# Designing a minibinder against a Uma2 family endonuclease

Our target is a Uma2 family endonuclease from a Chloroflexota bacterium.

Target sequence: MVVAVTTVDRKRAYTADEFEELPNDKKLYELIERALVRKMSPGDEHGQISFHLLTHLILLDPQHKLGMMWPGTSFRLNPTNVPIPDLAFVVAGRIPPKSKKAMAVIPDLVVEVHSPRYLASQARRTLTDLKIRLYQVAGVQIIWAINPSNQTVEVYHQGQLAPVVVLSLGDDLDGEAVIPGFKLRVSQLFK

Starting binder: EDEDDEFEDEDDEREDLEIAEFILERMMERLSRRLRNNPGDREAREMLELVREYLREVREALEEM

This is the structural model for those sequences.
């Protein structure tokens, strides 16, 4: 019986090429260092935060001259990693042609929203932090790690392990050189 | 068992810890190689220390299960 070959085996290592050839289950997983990591369904806080970020970007850049923000999209970073950031920003000149596959580009900015349910698990806390390290190693310039539990945003830059700043409700989230002119009060993410 | 991968439970936690261990071991291997090729790579050195700390914690959690 050949049918068993089509079942996703969570316990083996995959290359990005092998991962993209998996049957209908691959959108439920990220590929991190050749391991399949289950993608958890986003909660209402993920949706709310994504809405505010996307809306603010559209109002700032309605003609996409700066770039585009990609919610829940797979990014093929290298032969062993295909993560799904909660949001990713790619500057306009770097957006690849449509392929109906994972985007083959290193995002310029990534957003990860920490769910309280995820952080209650040591495994999930570790996997989440490893994704941040993966983005840094891959060359992502800015990472926004948003924690709804304490209403903060840790801002990471490429090349520095520690956050360059931790923002609280009264501070502004800043797109810096990657998204020039993007500024949004942190408190607005949680409304 | 494989169909339970879509649900959050204790089996998922053990499996996710095993996956994290696998990822951490691969990262440690790669970062060690990077440091051998460029011993002055401060970022790789700092990240290797973090990865080693996580690996220790993950292994301890697996032993307690």
């Amino acid at each position: 019986m050949v049918v068993a070959v089509t079942t996703v085996d969570r316990k083996r290592a995959y290359t990005a090429d092998e991962f993209e050839e998996l049957p209908n289950d691959k959108k439920l997983y990220e590929l991190i260092e050749r391991a399949l990591v289950r993608k958890m369904s986003p909660g209402d806080e993920h949706g709310q935060i994504s809405f505010h970020l996307l809306t603010h970007l559209i109002l700032l850049d309605p003609q996409h001259k700066l770039g585009m923000m990609w919610p829940g999209t797979s990014f093929r970073l290298n032969p062993t990693n295909v993560p799904i950031p909660d949001l990713a920003f790619v500057v306009a000149g770097r957006i690849p042609p449509k392929s109906k596959k994972a985007m083959a580009v290193i995002p310029d900015l990534v957003v990860e929203v920490h769910s309280p349910r995820y952080l209650a698990s040591q495994a999930r806390r570790t996997l989440t932090d490893l994704k941040i390290r993966l983005y840094q190693v891959a060359g992502v310039q800015i990472i926004w790690a948003i924690n709804p539990s304490n209403q903060t945003v840790e801002v990471y830059h490429q090349g520095q392990l520690a956050p360059v700043v931790v923002l609280s409700l009264g501070d502004d989230l800043d797109g810096e050189a990657v998204i020039p002119g993007f500024k949004l009060r942190v408190s607005q993410l949680f409304k | 068992e494989d169909e339970d991968d879509e649900f959050e439970d204790e089996d998922d936690e053990r499996e996710d810890l095993e996956i994290a261990e696998f990822i951490l071991e691969r990262m440690m291997e790669r970062l060690s190689r990077r440091l051998r090729n460029n011993p002055g790579d401060r970022e790789a050195r700092e990240m290797l220390e973090l990865v080693r700390e996580y690996l220790r914690e993950v292994r301890e959690a697996l032993e307690e299960m």

Every structure and effect here is a computed prediction, with no experiment to confirm it.

Design 1. The predicted binding call for D5→V/D12→S is essentially no change. Binder position 5 sits in a loop and makes no lasting contact either way. On the first helix, serine gives up D12's salt bridge to target R38, and the binder's D16 loses its bridge to that arginine too. We can infer that pairing with R38 contributes little, and we keep the parent sequence.

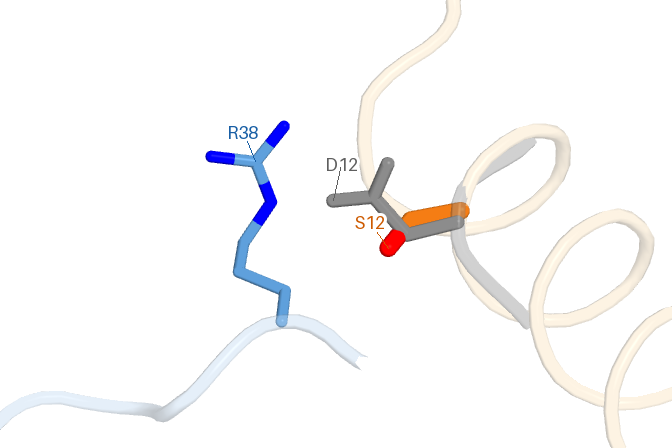
D12→S beside target R38, with the old side chain in gray, the new one in orange and target residues in blue. Throughout, dashed lines are the polar contacts of just the one model drawn; the text counts only contacts that most of the models share.

Design 2. With E15→R/I23→V/R26→I in place, predicted binding falls. Along the first helix, arginine at 15 turns a salt bridge with target R10 into a meeting of positive charges. I23 lies against target I32, E33, A35 and L130, while the shorter valine reaches only E33. Isoleucine at 26 cannot make R26's hydrogen bond to the target's E33 backbone. Any of these could contribute, and none is kept.

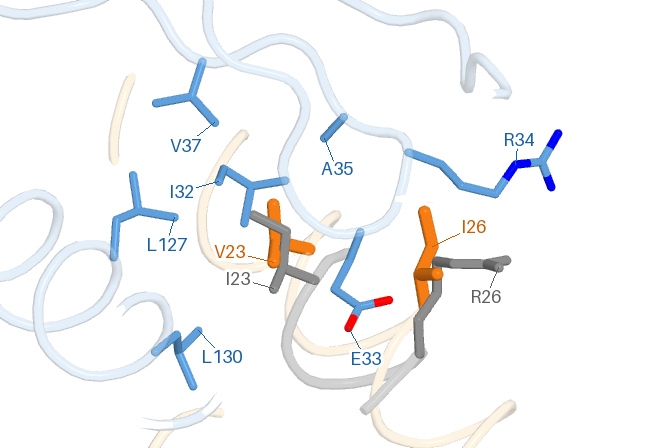
I23→V and R26→I, with target residues including I32, E33, A35 and L130.

Design 3. The model places A20→G/R26→D/Y54→N far below the parent sequence. It finds no reliable bound arrangement, so we can only reason from the old contacts. Glycine removes the methyl group that meets target L127 and tends to loosen a helix. Aspartate brings negative charge near target E33. On the second helix, asparagine replaces a tyrosine that rests on target T126 and D129 and hydrogen-bonds to the latter.

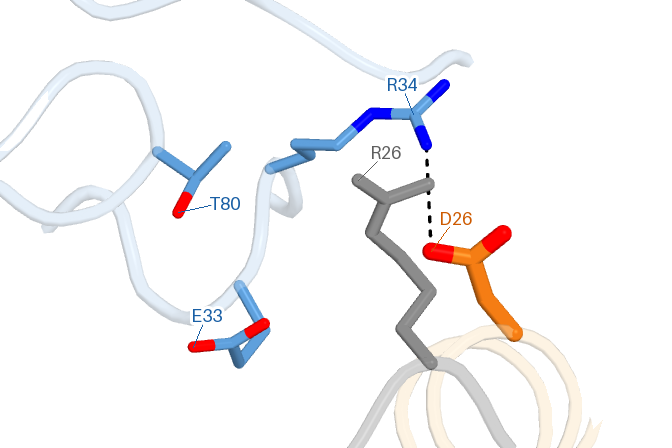
R26→D, with target E33, R34 and T80.

Design 4. The expected effect of M27→L/E43→F on affinity is strongly beneficial. On the second helix, E43 meets only target G159, whereas phenylalanine spreads across Q136, G159 and Q160. Leucine at 27 stays against target E33 but leaves L130. Elsewhere, binder M47 reaches target L161, and binder R30 gains a hydrogen bond to target T80. A broad ring covering more surface is a plausible explanation, though the swaps arrive together. We carry both forward as the new parent sequence.

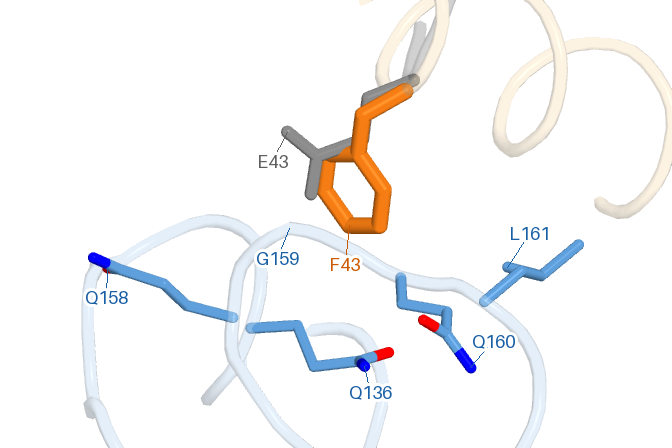
E43→F, with target Q136, Q158, G159, Q160 and L161.

Design 5. The predicted call for E13→W/I23→Y/L27→K is a large loss, and the model cannot place the binder with confidence. E13, on the first helix, hydrogen-bonds to target S121 and the backbone of A123, and tryptophan has no carboxylate to do that. Tyrosine may crowd the largely nonpolar site that holds I23, while lysine adds a charge one turn away. We cannot separate these possibilities.

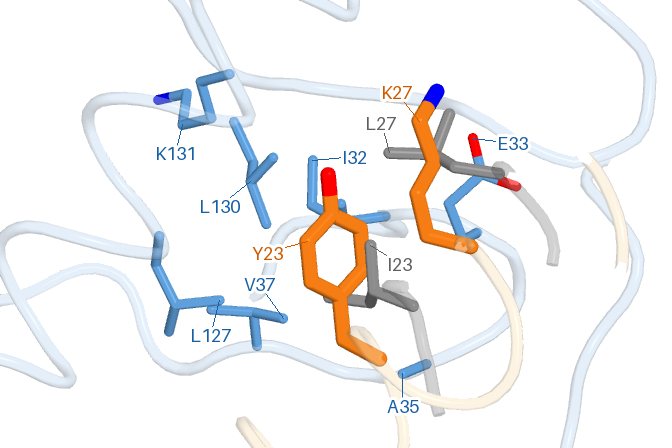
I23→Y and L27→K, with target residues including I32, E33, A35 and L130.

Design 6. With E13→T/F43→H in place, predicted binding falls sharply. The short threonine loses E13's hold on target S121 and A123. Histidine keeps the phenylalanine's neighbors and adds target L161, although binder M47 slips off target R133. The lost hydrogen bonds are the more visible suspect, but a more polar ring at 43 may also cost something.

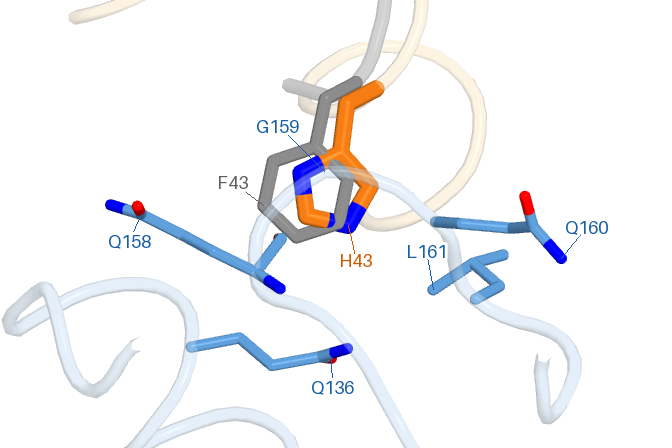
F43→H, with target Q136, Q158, G159, Q160 and L161.

Design 7. The model places E1→N/L24→A/L50→V above the parent sequence. Position 1 stays clear of the target. Alanine at 24 now only grazes target L130, and valine at 50, on the second helix, keeps target L161 but leaves R133. Meanwhile, binder A20 meets target T126, and binder L27 and L31 meet target V137. Smaller side chains may let the helices settle differently, outweighing the loss of binder E18's salt bridge to target K11 and binder Y54's hydrogen bond to target D129. All three swaps join the parent sequence.

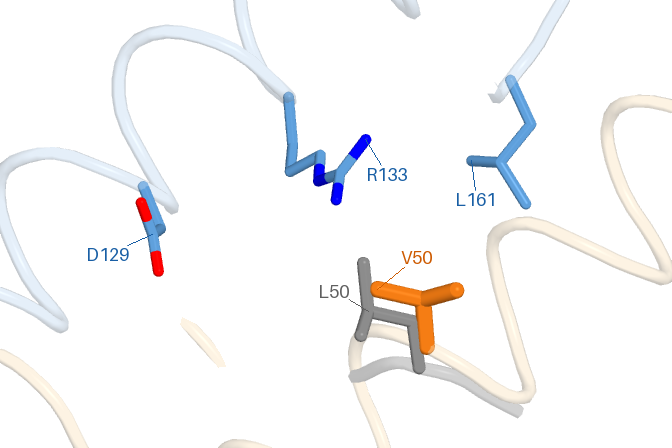
L50→V, with target D129, R133 and L161.

Design 8. The expected effect of D2→H/F43→A/V58→I on affinity is detrimental. Loop position 2 stays off the target, and either side chain at 58 rests on target T126. Alanine at 43, however, keeps only target G159, giving up Q136 and Q160, and binder M47 loses target L161. Removing the ring is the likeliest cause.

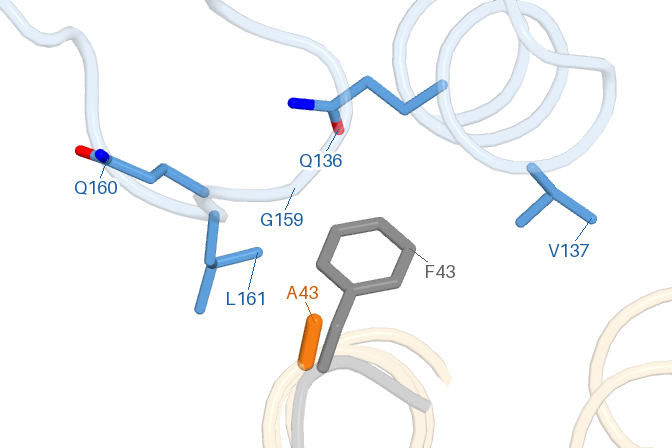
F43→A, with target Q136, V137, G159, Q160 and L161.

Design 9. The predicted call for E13→Q/I23→V/F43→W is a large loss. Glutamine is nearly glutamate's shape, yet it holds neither target S121 nor A123, which suggests that the charge matters. Valine at 23 loses target A35. Tryptophan retains the ring's contacts at 43 and adds target V137, but with these companions we cannot judge it alone.

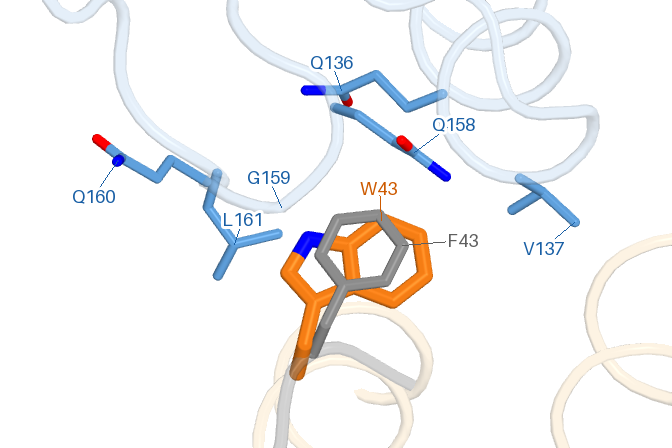
F43→W, with target residues including Q136, V137, G159 and Q160.

Design 10. With E13→F/V58→P in place, predicted binding falls steeply. Phenylalanine lies against target S121 and A123 but cannot replace the glutamate's hydrogen bonds. Proline all but leaves target T126 and, lacking a backbone NH, may distort the second helix. Binder R34 also loses its hydrogen bond to the backbone of target V137. Either swap could be responsible.

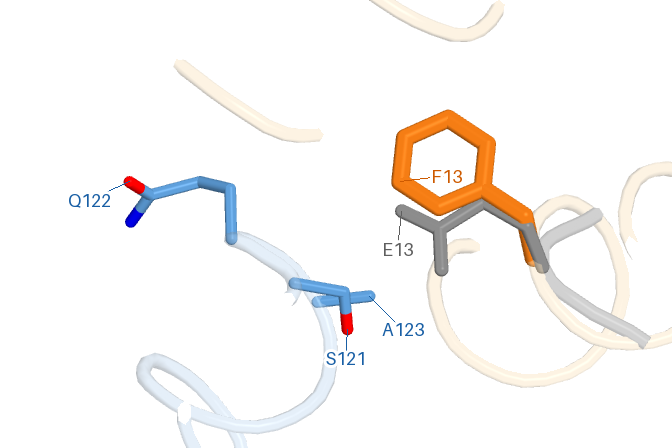
E13→F, with target S121, Q122 and A123.

Design 11. The model places I23→L/R30→H far below the parent sequence. Leucine has isoleucine's size but branches differently, and it misses target A35. Farther along the first helix, R30 forms a salt bridge with target E33 and a hydrogen bond with T80. Histidine, shorter and mostly neutral, trades those for contact with target V137. Binder E13 also lets go of target A123, so the disturbance appears to spread along the helix.

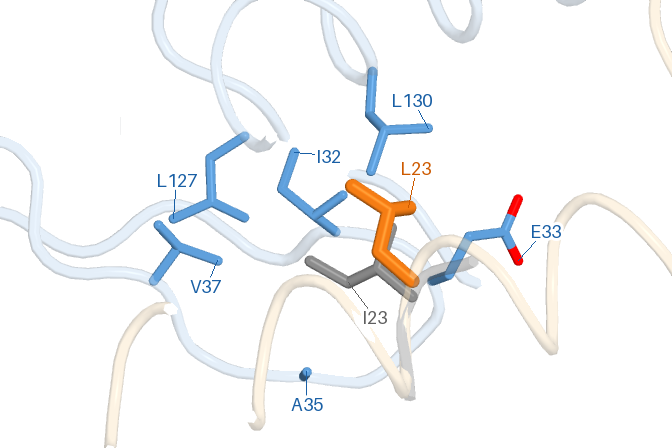
I23→L, with target residues including I32, E33, A35 and L130.

Design 12. The expected effect of F43→N/E46→W/A61→Q on affinity is strongly detrimental. All three sit on the second helix. Asparagine hydrogen-bonds to the backbone of target G159 but abandons Q136 and Q160. Tryptophan makes fuller contact with target L161 than E46 does, and position 61 only brushes target Q122 either way. Binder L27 and L31 both come off target V137. The new contacts apparently fail to repay the lost nonpolar packing.

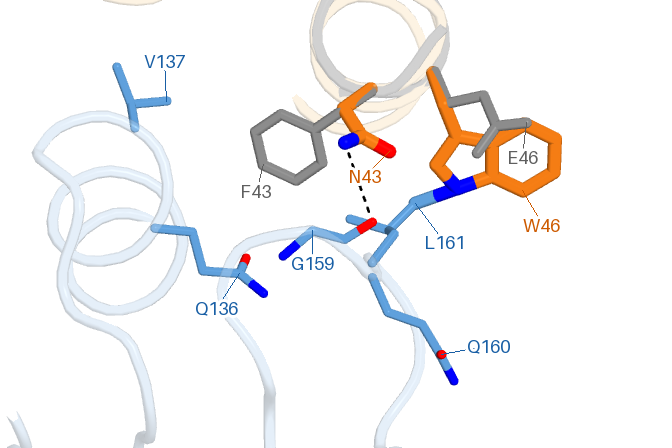
F43→N and E46→W, with target Q136, V137, G159, Q160 and L161.

Design 13. The predicted call for A20→L/I23→L/M47→V is a loss. Leucine at 20 adds target A123 to its neighbors T126 and L127, while binder E13 loses A123, perhaps displaced by the added bulk. Leucine at 23 retains only target I32. On the second helix, valine lacks methionine's reach, keeping target R133 but losing Q136 and L161. The blame may well be shared.

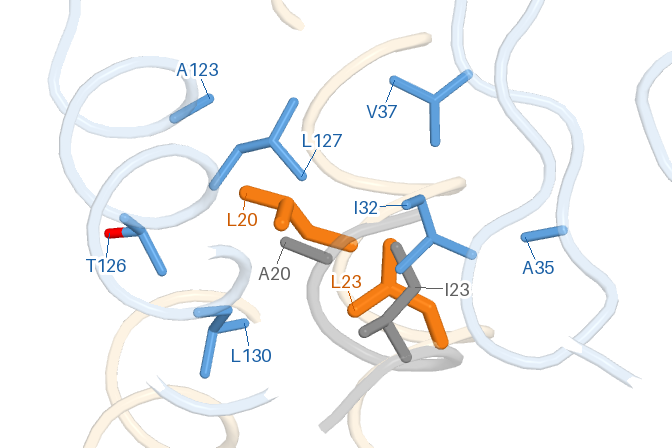
I23→L and A20→L, with target residues including I32, A123, T126, L127 and L130.

Design 14. With D2→M/F43→D in place, predicted binding falls. Position 2 again makes no lasting contact, so this comes close to a test of 43 alone. Aspartate, like alanine and the original glutamate, meets only target G159, and binder L27 loses target V137. That strengthens the case for a broad side chain covering target Q136 and Q160.

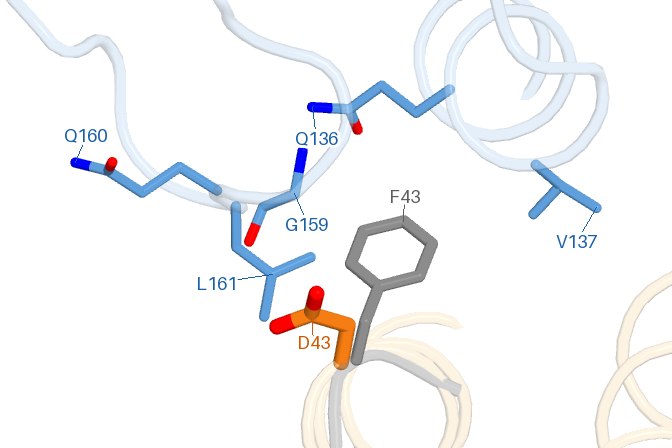
F43→D, with target Q136, V137, G159, Q160 and L161.

Design 15. The model places R26→Y/L27→I far below the parent sequence. Tyrosine stays against target E33 but leaves the target's R34. Isoleucine gives up leucine's contacts with target E33 and V137 and only skims L130, R133 and L134. Binder A20 also lifts off target T126 and L127. Branching close to the backbone at 27 may seat the helix poorly, though the tyrosine could contribute.

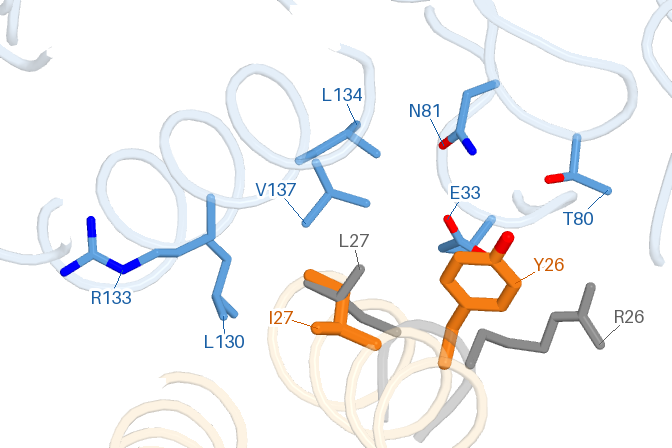
R26→Y and L27→I, with target residues including E33, L130, R133, L134 and V137.

Design 16. The expected effect of F22→I/R26→N on affinity is about nil. F22, on the first helix, covers target A13, R34 and A35, while isoleucine only brushes A35. Asparagine at 26 hydrogen-bonds to the backbone of target E33 and removes a positive charge from beside target R34. Either these changes offset each other or neither matters much, and the parent sequence stays.

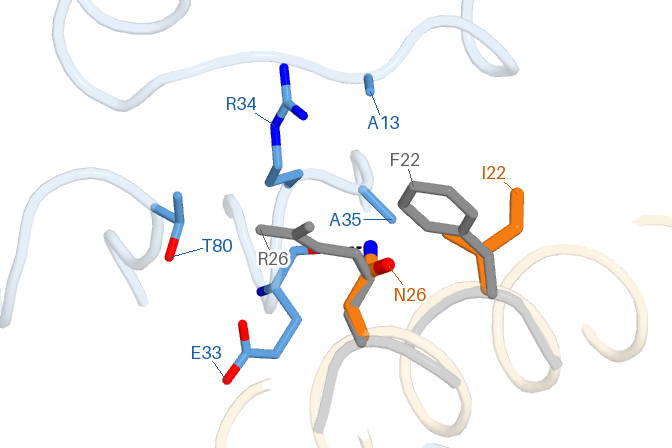
R26→N and F22→I, with target A13, E33, R34, A35 and T80.

Our best binder is therefore design 7, which carries E1→N/L24→A/M27→L/E43→F/L50→V. It is predicted to bind far better than the starting sequence, and its interface is modelled with confidence.

Final binder: NDEDDEFEDEDDEREDLEIAEFIAERLMERLSRRLRNNPGDRFAREMLEVVREYLREVREALEEM

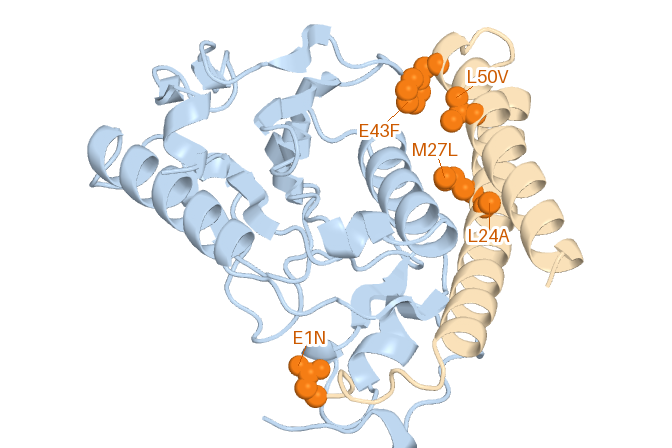
The whole final complex, with the target in pale blue, the binder in pale orange and the side chains that differ from the start as orange spheres.

So what does this target want? Remembering that swaps always come in groups, the predictions favor a glutamate at binder position 13, hydrogen-bonding to target S121 and A123, and an isoleucine at 23, nestled among target I32, E33, A35 and L130. Every design that replaces either fares worse, even when the substitute is chemically similar. They also favor leucines at 27 and 31 against target V137, and an arginine at 30 that reaches target E33 and T80.

On the second helix, the predictions favor phenylalanine at 43 across target Q136, G159 and Q160, supported by a long methionine at 47. Compact side chains at 20, 24 and 50 appear to suit the fit. There seems to be more freedom at 5 and 12, and at 22 and 26 when isoleucine and asparagine come together.

The predictions argue against small or acidic residues at 43, a positive charge at 15 facing target R10, and probably glycine or proline within the helices. Above all, they favor preserving the polar anchors and the shapes of the nonpolar side chains between them over adding bulk for an extra contact.